# Tuning a minibinder against CbpM, side chain by side chain

The target was the chaperone modulatory protein CbpM from Gammaproteobacteria: MTEHYFKLSLTDICVAVRLPEAVFVELVQHDIVRPLGAEPAQWVFDTSMLAIAQRAARLHRDLELDWAAVAIVEKLIEQREQLQSENQLLRQQLDRFLDESRNF

The starting design was a helical minibinder of 93 residues: DEDEEEESSEERFRRVARITLRFVERIRRLARERNREGQEEAEQLFRRLLRFLQRQYDRADGGDRERYRELFIEALSLLNMEDEEFEEFLRRA

This is the structural model for those sequences.
Amino acid sequence: MTEHYFKLSLTDICVAVRLPEAVFVELVQHDIVRPLGAEPAQWVFDTSMLAIAQRAARLHRDLELDWAAVAIVEKLIEQREQLQSENQLLRQQLDRFLDESRNF
Amino acid sequence: DEDEEEESSEERFRRVARITLRFVERIRRLARERNREGQEEAEQLFRRLLRFLQRQYDRADGGDRERYRELFIEALSLLNMEDEEFEEFLRRA
């Protein structure tokens, strides 16, 4: 089975996001990004992980948060995004209901 | 000698690289606008760039495949480059 070249090794993603390997090791150890593979030499990242890695690195550097704190922040961001998506869906459902009420 | 009618492997790679750089420039410009419309358009262009580069990789043979993979990684690096450094890159390119 041919693998897509958009799958990134540890070396590849470090070049792509311009961050040191040590940062990515911390990101994986703290469950901030979850590549496939058991060992660093086997890790496979995808493009969705690039933005997460960049934001996490900025939080660590700019706010002087340790990686455990960065992981909490990243989890809260994910939860907020999920709630915003759910809120938007609920608003769409409410708008349809109100439109149907007005049309009677 | 009579290959002007058919694009060589090197000519194709150079054309793909130029197109890729134009995508990068536009994606960066849209991302700087810091509004929902610009962010959404930047994401859409990024997905188009990924599909474009995947197609070039799939059509390529042997060592050309590796060149397109390296171009993809370089494009990502350019997208993550700081603005001042990217402007310097463009002046030297």

The site on CbpM included a loop carrying Y5, F6 and L8, a helical stretch from D12 to V17 followed by R18, and the helical residues T47, L50 and Q54. The binder met it mainly with helices 3 and 4. Both chains began with an L50 and a Q54, and mutations always refer to the binder. All structures and binding effects were computed, not measured.

## Helices 3 and 4 around the target's aromatic loop

The first mutant, Q54F, improved predicted binding relative to the starting design. On binder helix 3, the glutamine had rested against target Y5 and made a backbone hydrogen bond to it. The phenylalanine gave up that bond but lay against both Y5 and F6, suggesting that these rings favored an aromatic partner. This mutant became the current lead.

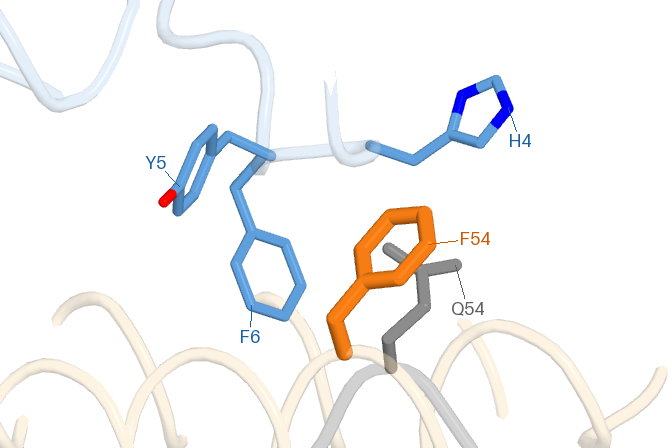
Q54F is shown beside target H4, Y5 and F6, with the old side chain in gray, the new one in orange and target residues in blue. The close-ups each come from a single predicted structure, whose polar contacts are dashed; the discussion ignores those that don't recur across predictions.

When R65H was made on binder helix 4, recognition of the target was predicted to deteriorate. Neither arginine nor histidine held a steady contact with CbpM. Binder F72 lost its contact with target T47, but the contacts offered no direct explanation, and R65 was kept.

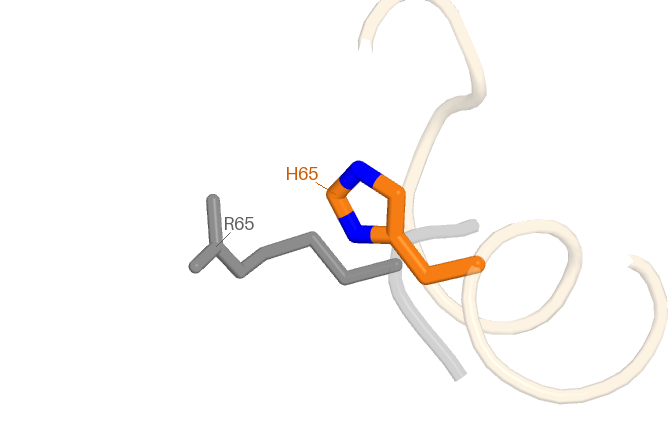
R65H is shown with no target residue near enough to be drawn.

Under F54D, the modelled interface became weaker than the current lead's. Where the ring had packed against target Y5 and F6, aspartate only grazed H4, Y5 and F6, and binder N80 also lost its packing with target V17 and R18. A short, charged side chain was probably a poor cover for this aromatic surface.

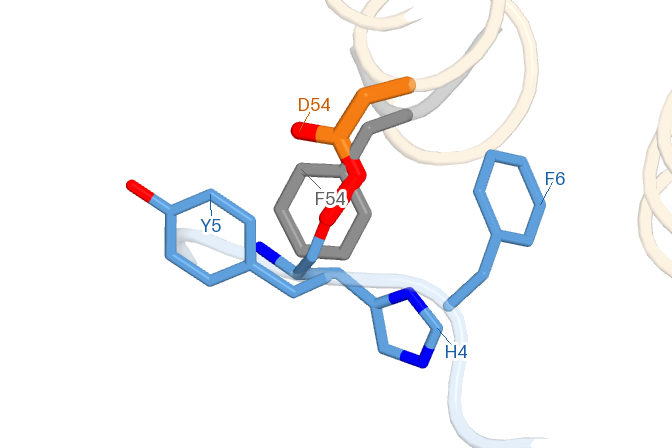
F54D is shown beside target H4, Y5 and F6.

The F54V mutant reduced predicted binding. Valine still reached target F6 but no longer Y5, and binder F72 came away from target T47. Hydrophobic character alone seemed insufficient without the reach to span both rings, so F54 stayed.

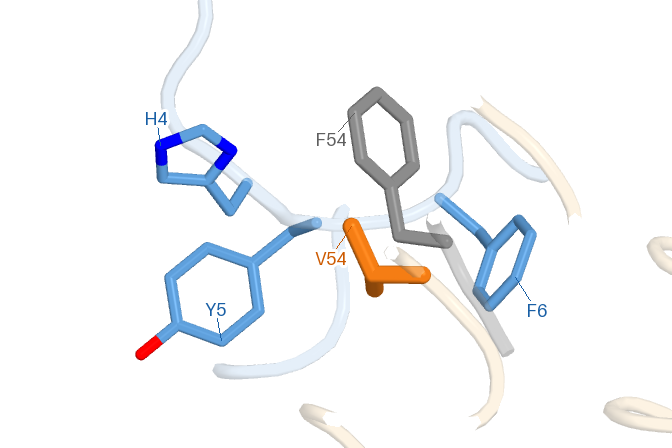
F54V is shown beside target H4, Y5 and F6.

## The surface around target A16 and R18

With L76V, recognition of the target was predicted to improve greatly. On binder helix 4, valine touched target A16 and L50, just as leucine had. The differences lay nearby: binder F72 gained packing against target L50 and binder S77 against target A16, while binder N80 lost it with target V17. The smaller side chain may have let the helix settle more snugly. V76 joined F54 in the current lead.

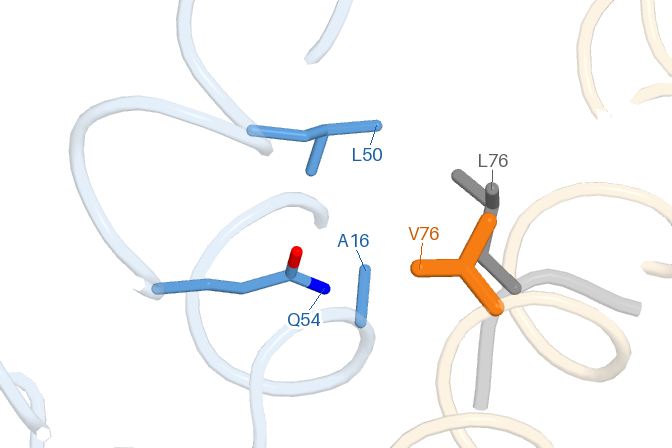
L76V is shown beside target A16, L50 and Q54.

Under L50I+N80D, the predicted interface became far weaker, and no reliable bound arrangement emerged. In the current lead, binder L50 had touched target Y5, F6 and T47, while binder N80 hydrogen-bonded to target Q54 and the backbone of A16. Aspartate lacks asparagine's side-chain hydrogen-bond donor, and isoleucine branches closer to the backbone than leucine. Either change could have been responsible, and neither was kept.

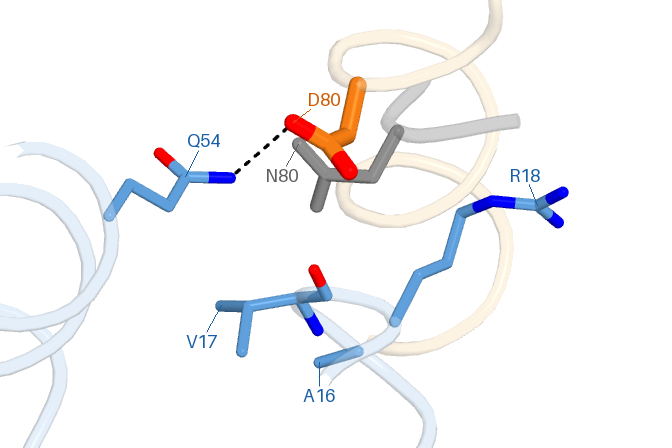
N80D is shown beside target A16, V17, R18 and Q54.

M81L lowered predicted binding relative to the current lead. In the loop after binder helix 4, both side chains leaned on target R18, although the mutant lost a contact between binder F54 and target H4. Flexible methionine may have fitted the arginine better, but the local contacts did not explain the difference.

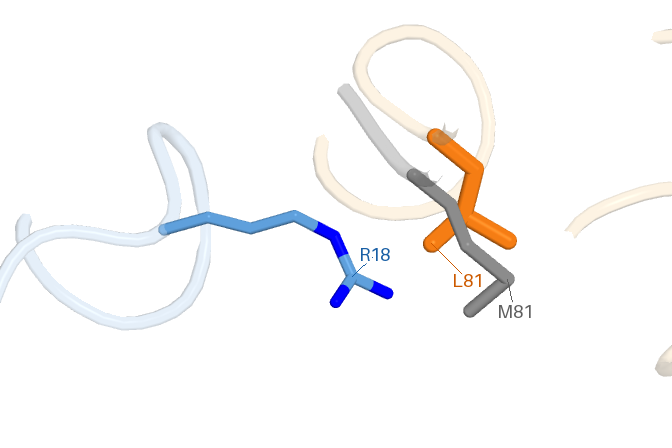
M81L is shown beside target R18.

When S77P+M81F was introduced, predicted recognition deteriorated sharply, and the binder could not be placed with confidence. Binder S77 had hydrogen-bonded to target R18 and the backbones of V15 and A16, with binder M81 resting on R18. Proline has neither a hydroxyl nor a backbone NH and tends to distort helices, while phenylalanine adds rigid bulk. Their effects could not be separated.

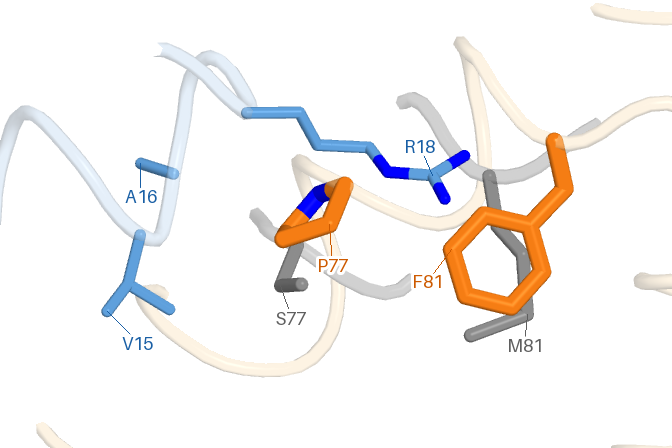
S77P+M81F is shown beside target V15, A16 and R18.

## The patch around target F6 and T47

Under L50M, the modelled interface became neither clearly stronger nor weaker. Methionine on binder helix 3 kept leucine's contacts with target Y5 and T47 and lost the one with F6. The position apparently tolerated another aliphatic side chain of similar size, but the current lead retained leucine.

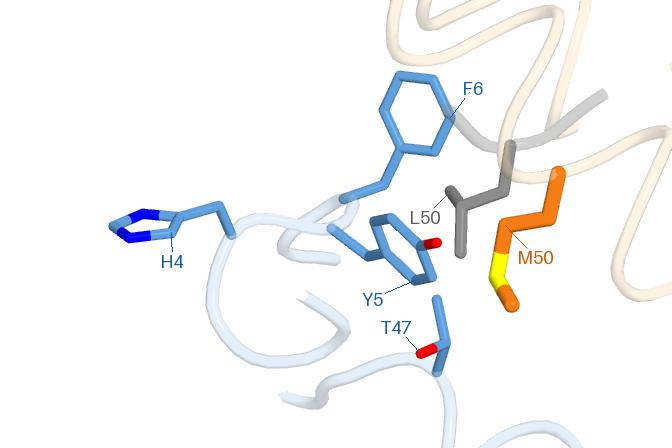
L50M is shown beside target H4, Y5, F6 and T47.

The F72Q mutant greatly reduced predicted binding. From binder helix 4, the phenylalanine had bridged target F6 in the loop and the helical residues T47 and L50. With glutamine there was no dependable model of the complex, plausibly because a polar amide could not replace a broad ring in this largely nonpolar patch.

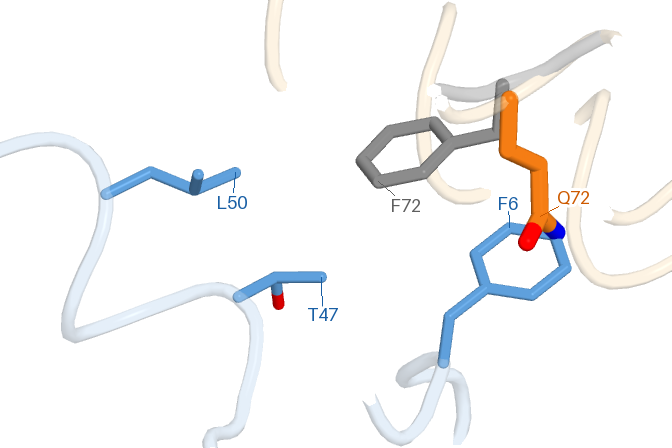
F72Q, laid onto the earlier design's pose, is shown beside target F6, T47 and L50.

With L50Y+S77M, recognition was predicted to deteriorate severely. The tyrosine formed hydrogen bonds to target T47 and the backbone of F6 but lost leucine's contact with Y5. The methionine gave up serine's bonds to target V15, A16 and R18 and simply lay against R18, which binder M81 no longer touched. The new bonds evidently did not offset the other changes, though neither mutation could be blamed alone.

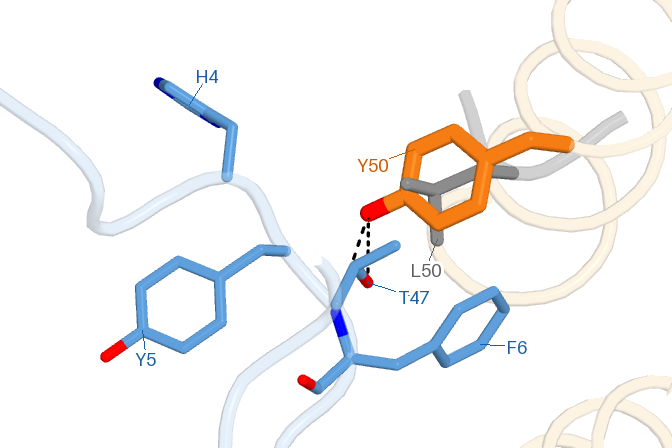
L50Y is shown beside target H4, Y5, F6 and T47.

## From target D12 back along the loop

Under E43D+R69K, the predicted interface became stronger. On binder helix 4, lysine did what arginine had done, touching target F6, hydrogen-bonding to the backbone of K7 and forming a salt bridge with D12. Position 43 on helix 3 had no lasting target contact before or after, while binder R51 gained one with target Y5. The contacts did not reveal which mutation mattered, and both were carried into the current lead.

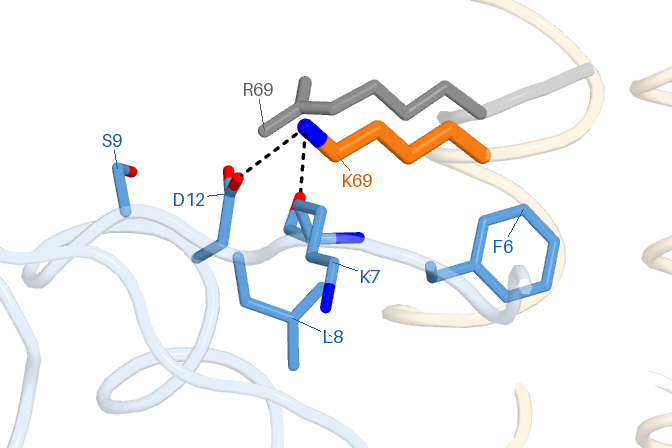
R69K is shown beside target F6, K7, L8, S9 and D12.

F72I sharply reduced predicted binding. Isoleucine held on to target F6 but not target L50, and the binder's own L50 lost target Y5, F6 and T47. Binder R65, V76 and S77 picked up packing with target H4, Q54 and R18, respectively, without making up the deficit. Together with F72Q, this suggested that the ring's size and shape mattered as well as its hydrophobicity.

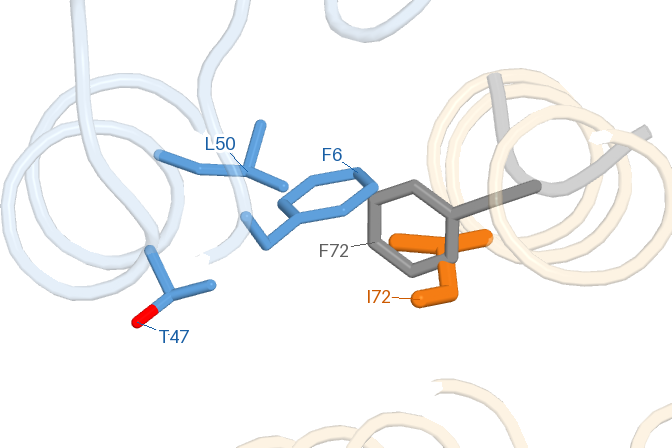
F72I is shown beside target F6, T47 and L50.

When F54D was made again, now alongside D43, K69 and V76, predicted recognition deteriorated greatly. Binder F54 had by then spanned target H4, Y5 and F6, whereas aspartate reached only Y5. The penalty was larger than before, a reminder that a mutation's cost can depend on the design around it.

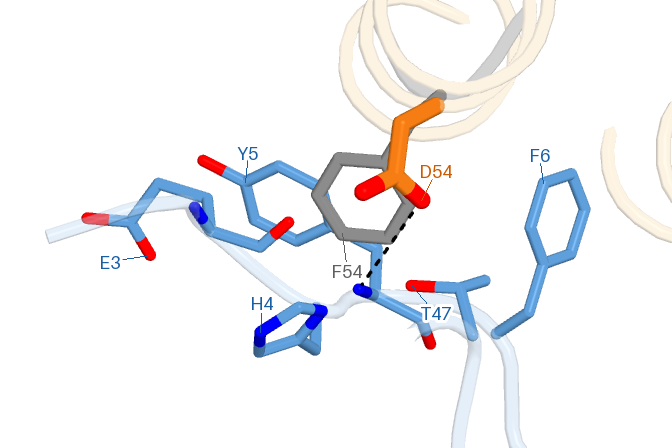
F54D is shown beside target E3, H4, Y5, F6 and T47, with the old binder laid onto the new pose.

Under F54D+F72I, the modelled interface became weaker. The aspartate merely brushed target H4, F6 and T47, and the isoleucine kept only F6. The binder shifted, taking its L50 and R51 off the aromatic loop, setting its F46 against target A51 and Q54, and bringing its R47 near the like-charged target R55. The loss was smaller than with either mutation alone, perhaps because the new placement partly compensated.

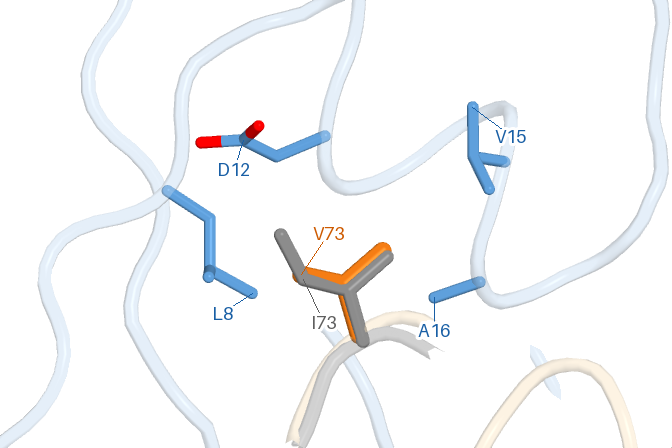
I73V is shown beside target L8, D12, V15 and A16.



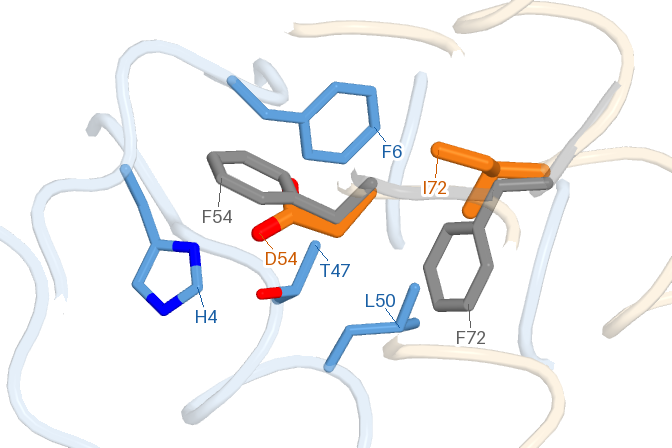
F54D+F72I is shown beside target H4, F6, T47 and L50, with the old binder laid onto the new pose.

Just before that pair, I73V had been tried on the same current lead and had done essentially nothing to predicted binding. Valine on binder helix 4 kept isoleucine's contacts with target D12, V15 and A16 and lost L8, which therefore seemed dispensable. I73 was retained.

With R47K+F54D, recognition was predicted to deteriorate steeply. Binder position 47 made no stable target contact with either side chain. The aspartate touched target Y5 and hydrogen-bonded to its backbone but lost H4 and F6. Binder Y57 and D58 replaced binder L50 and R51 against Y5, and binder N80 lost its bond to target Q54. Since F54D alone had been similarly costly, losing the ring was the likely cause.

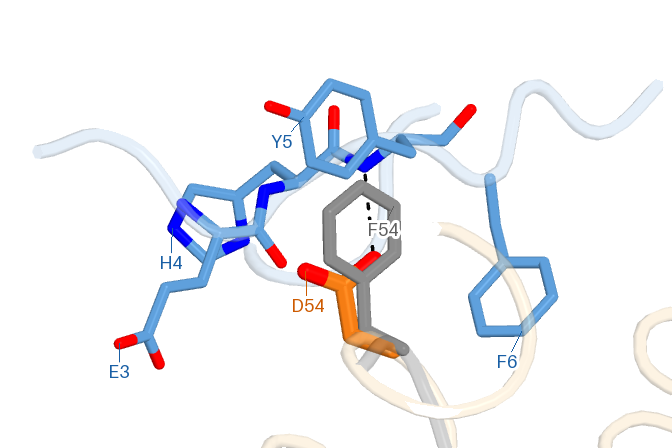
F54D is shown beside target E3, H4, Y5 and F6, with the old binder laid onto the new pose.

## Helix 4 over target L8 and D12

Under K69D, the predicted interface became far weaker, with no trustworthy placement of the binder. Lysine had paired with target D12, bonded to the backbone of K7 and touched F6. Aspartate would instead bring a short, negative side chain toward D12. As both arginine and lysine had served here, positive charge was probably the key property.

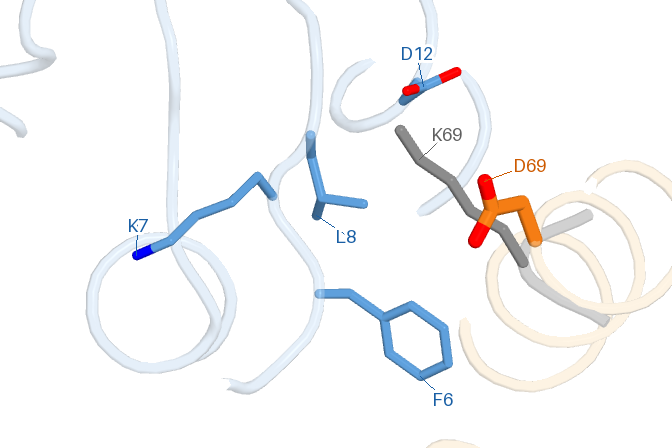
K69D, laid onto the earlier design's pose, is shown beside target F6, K7, L8 and D12.

I73H greatly reduced predicted binding and left the bound arrangement uncertain. The isoleucine had nestled among target L8, D12, V15 and A16. Given that valine had been tolerated, this spot appeared to suit a compact aliphatic group better than a polar ring.

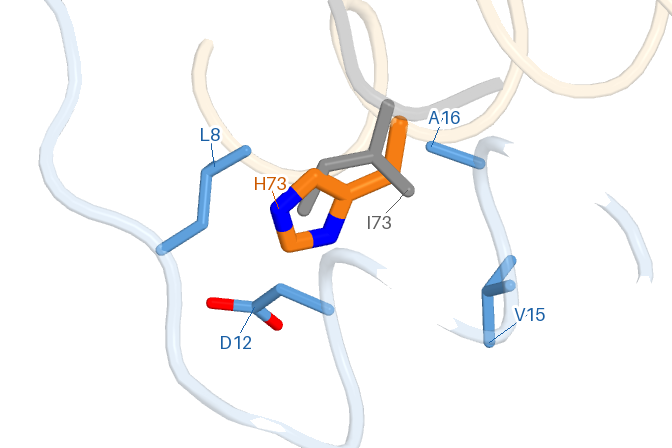
I73H, laid onto the earlier design's pose, is shown beside target L8, D12, V15 and A16.

## The interface as a whole

The best design carried E43D+Q54F+R69K+L76V, had a confidently modelled interface and was predicted to bind far better than the start: DEDEEEESSEERFRRVARITLRFVERIRRLARERNREGQEEADQLFRRLLRFLFRQYDRADGGDRERYKELFIEAVSLLNMEDEEFEEFLRRA

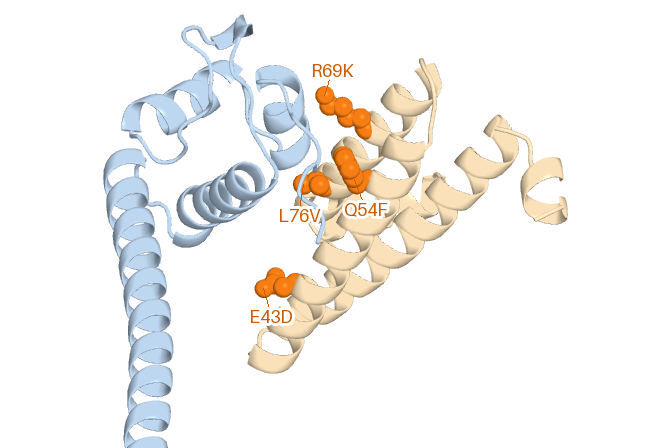
The final complex is shown with the target in pale blue, the binder in pale orange and the side chains that differ from the start as orange spheres.

The predictions favored a binder with phenylalanine at 54 across target H4, Y5 and F6, and another at 72 bridging target F6 and L50. Around these, they favored aliphatic side chains: valine over leucine at 76, isoleucine or valine at 73, leucine or methionine at 50, and methionine over leucine at 81. Binder position 69 called for a positive charge facing target D12. Binder S77 and N80 supplied hydrogen bonds around target V15 to R18 and looked worth preserving, although they were changed only in double mutants.

The changes to avoid, by the same predictions, were smaller or polar replacements for either binder ring, a negative charge at 69, and histidine at 65 or 73.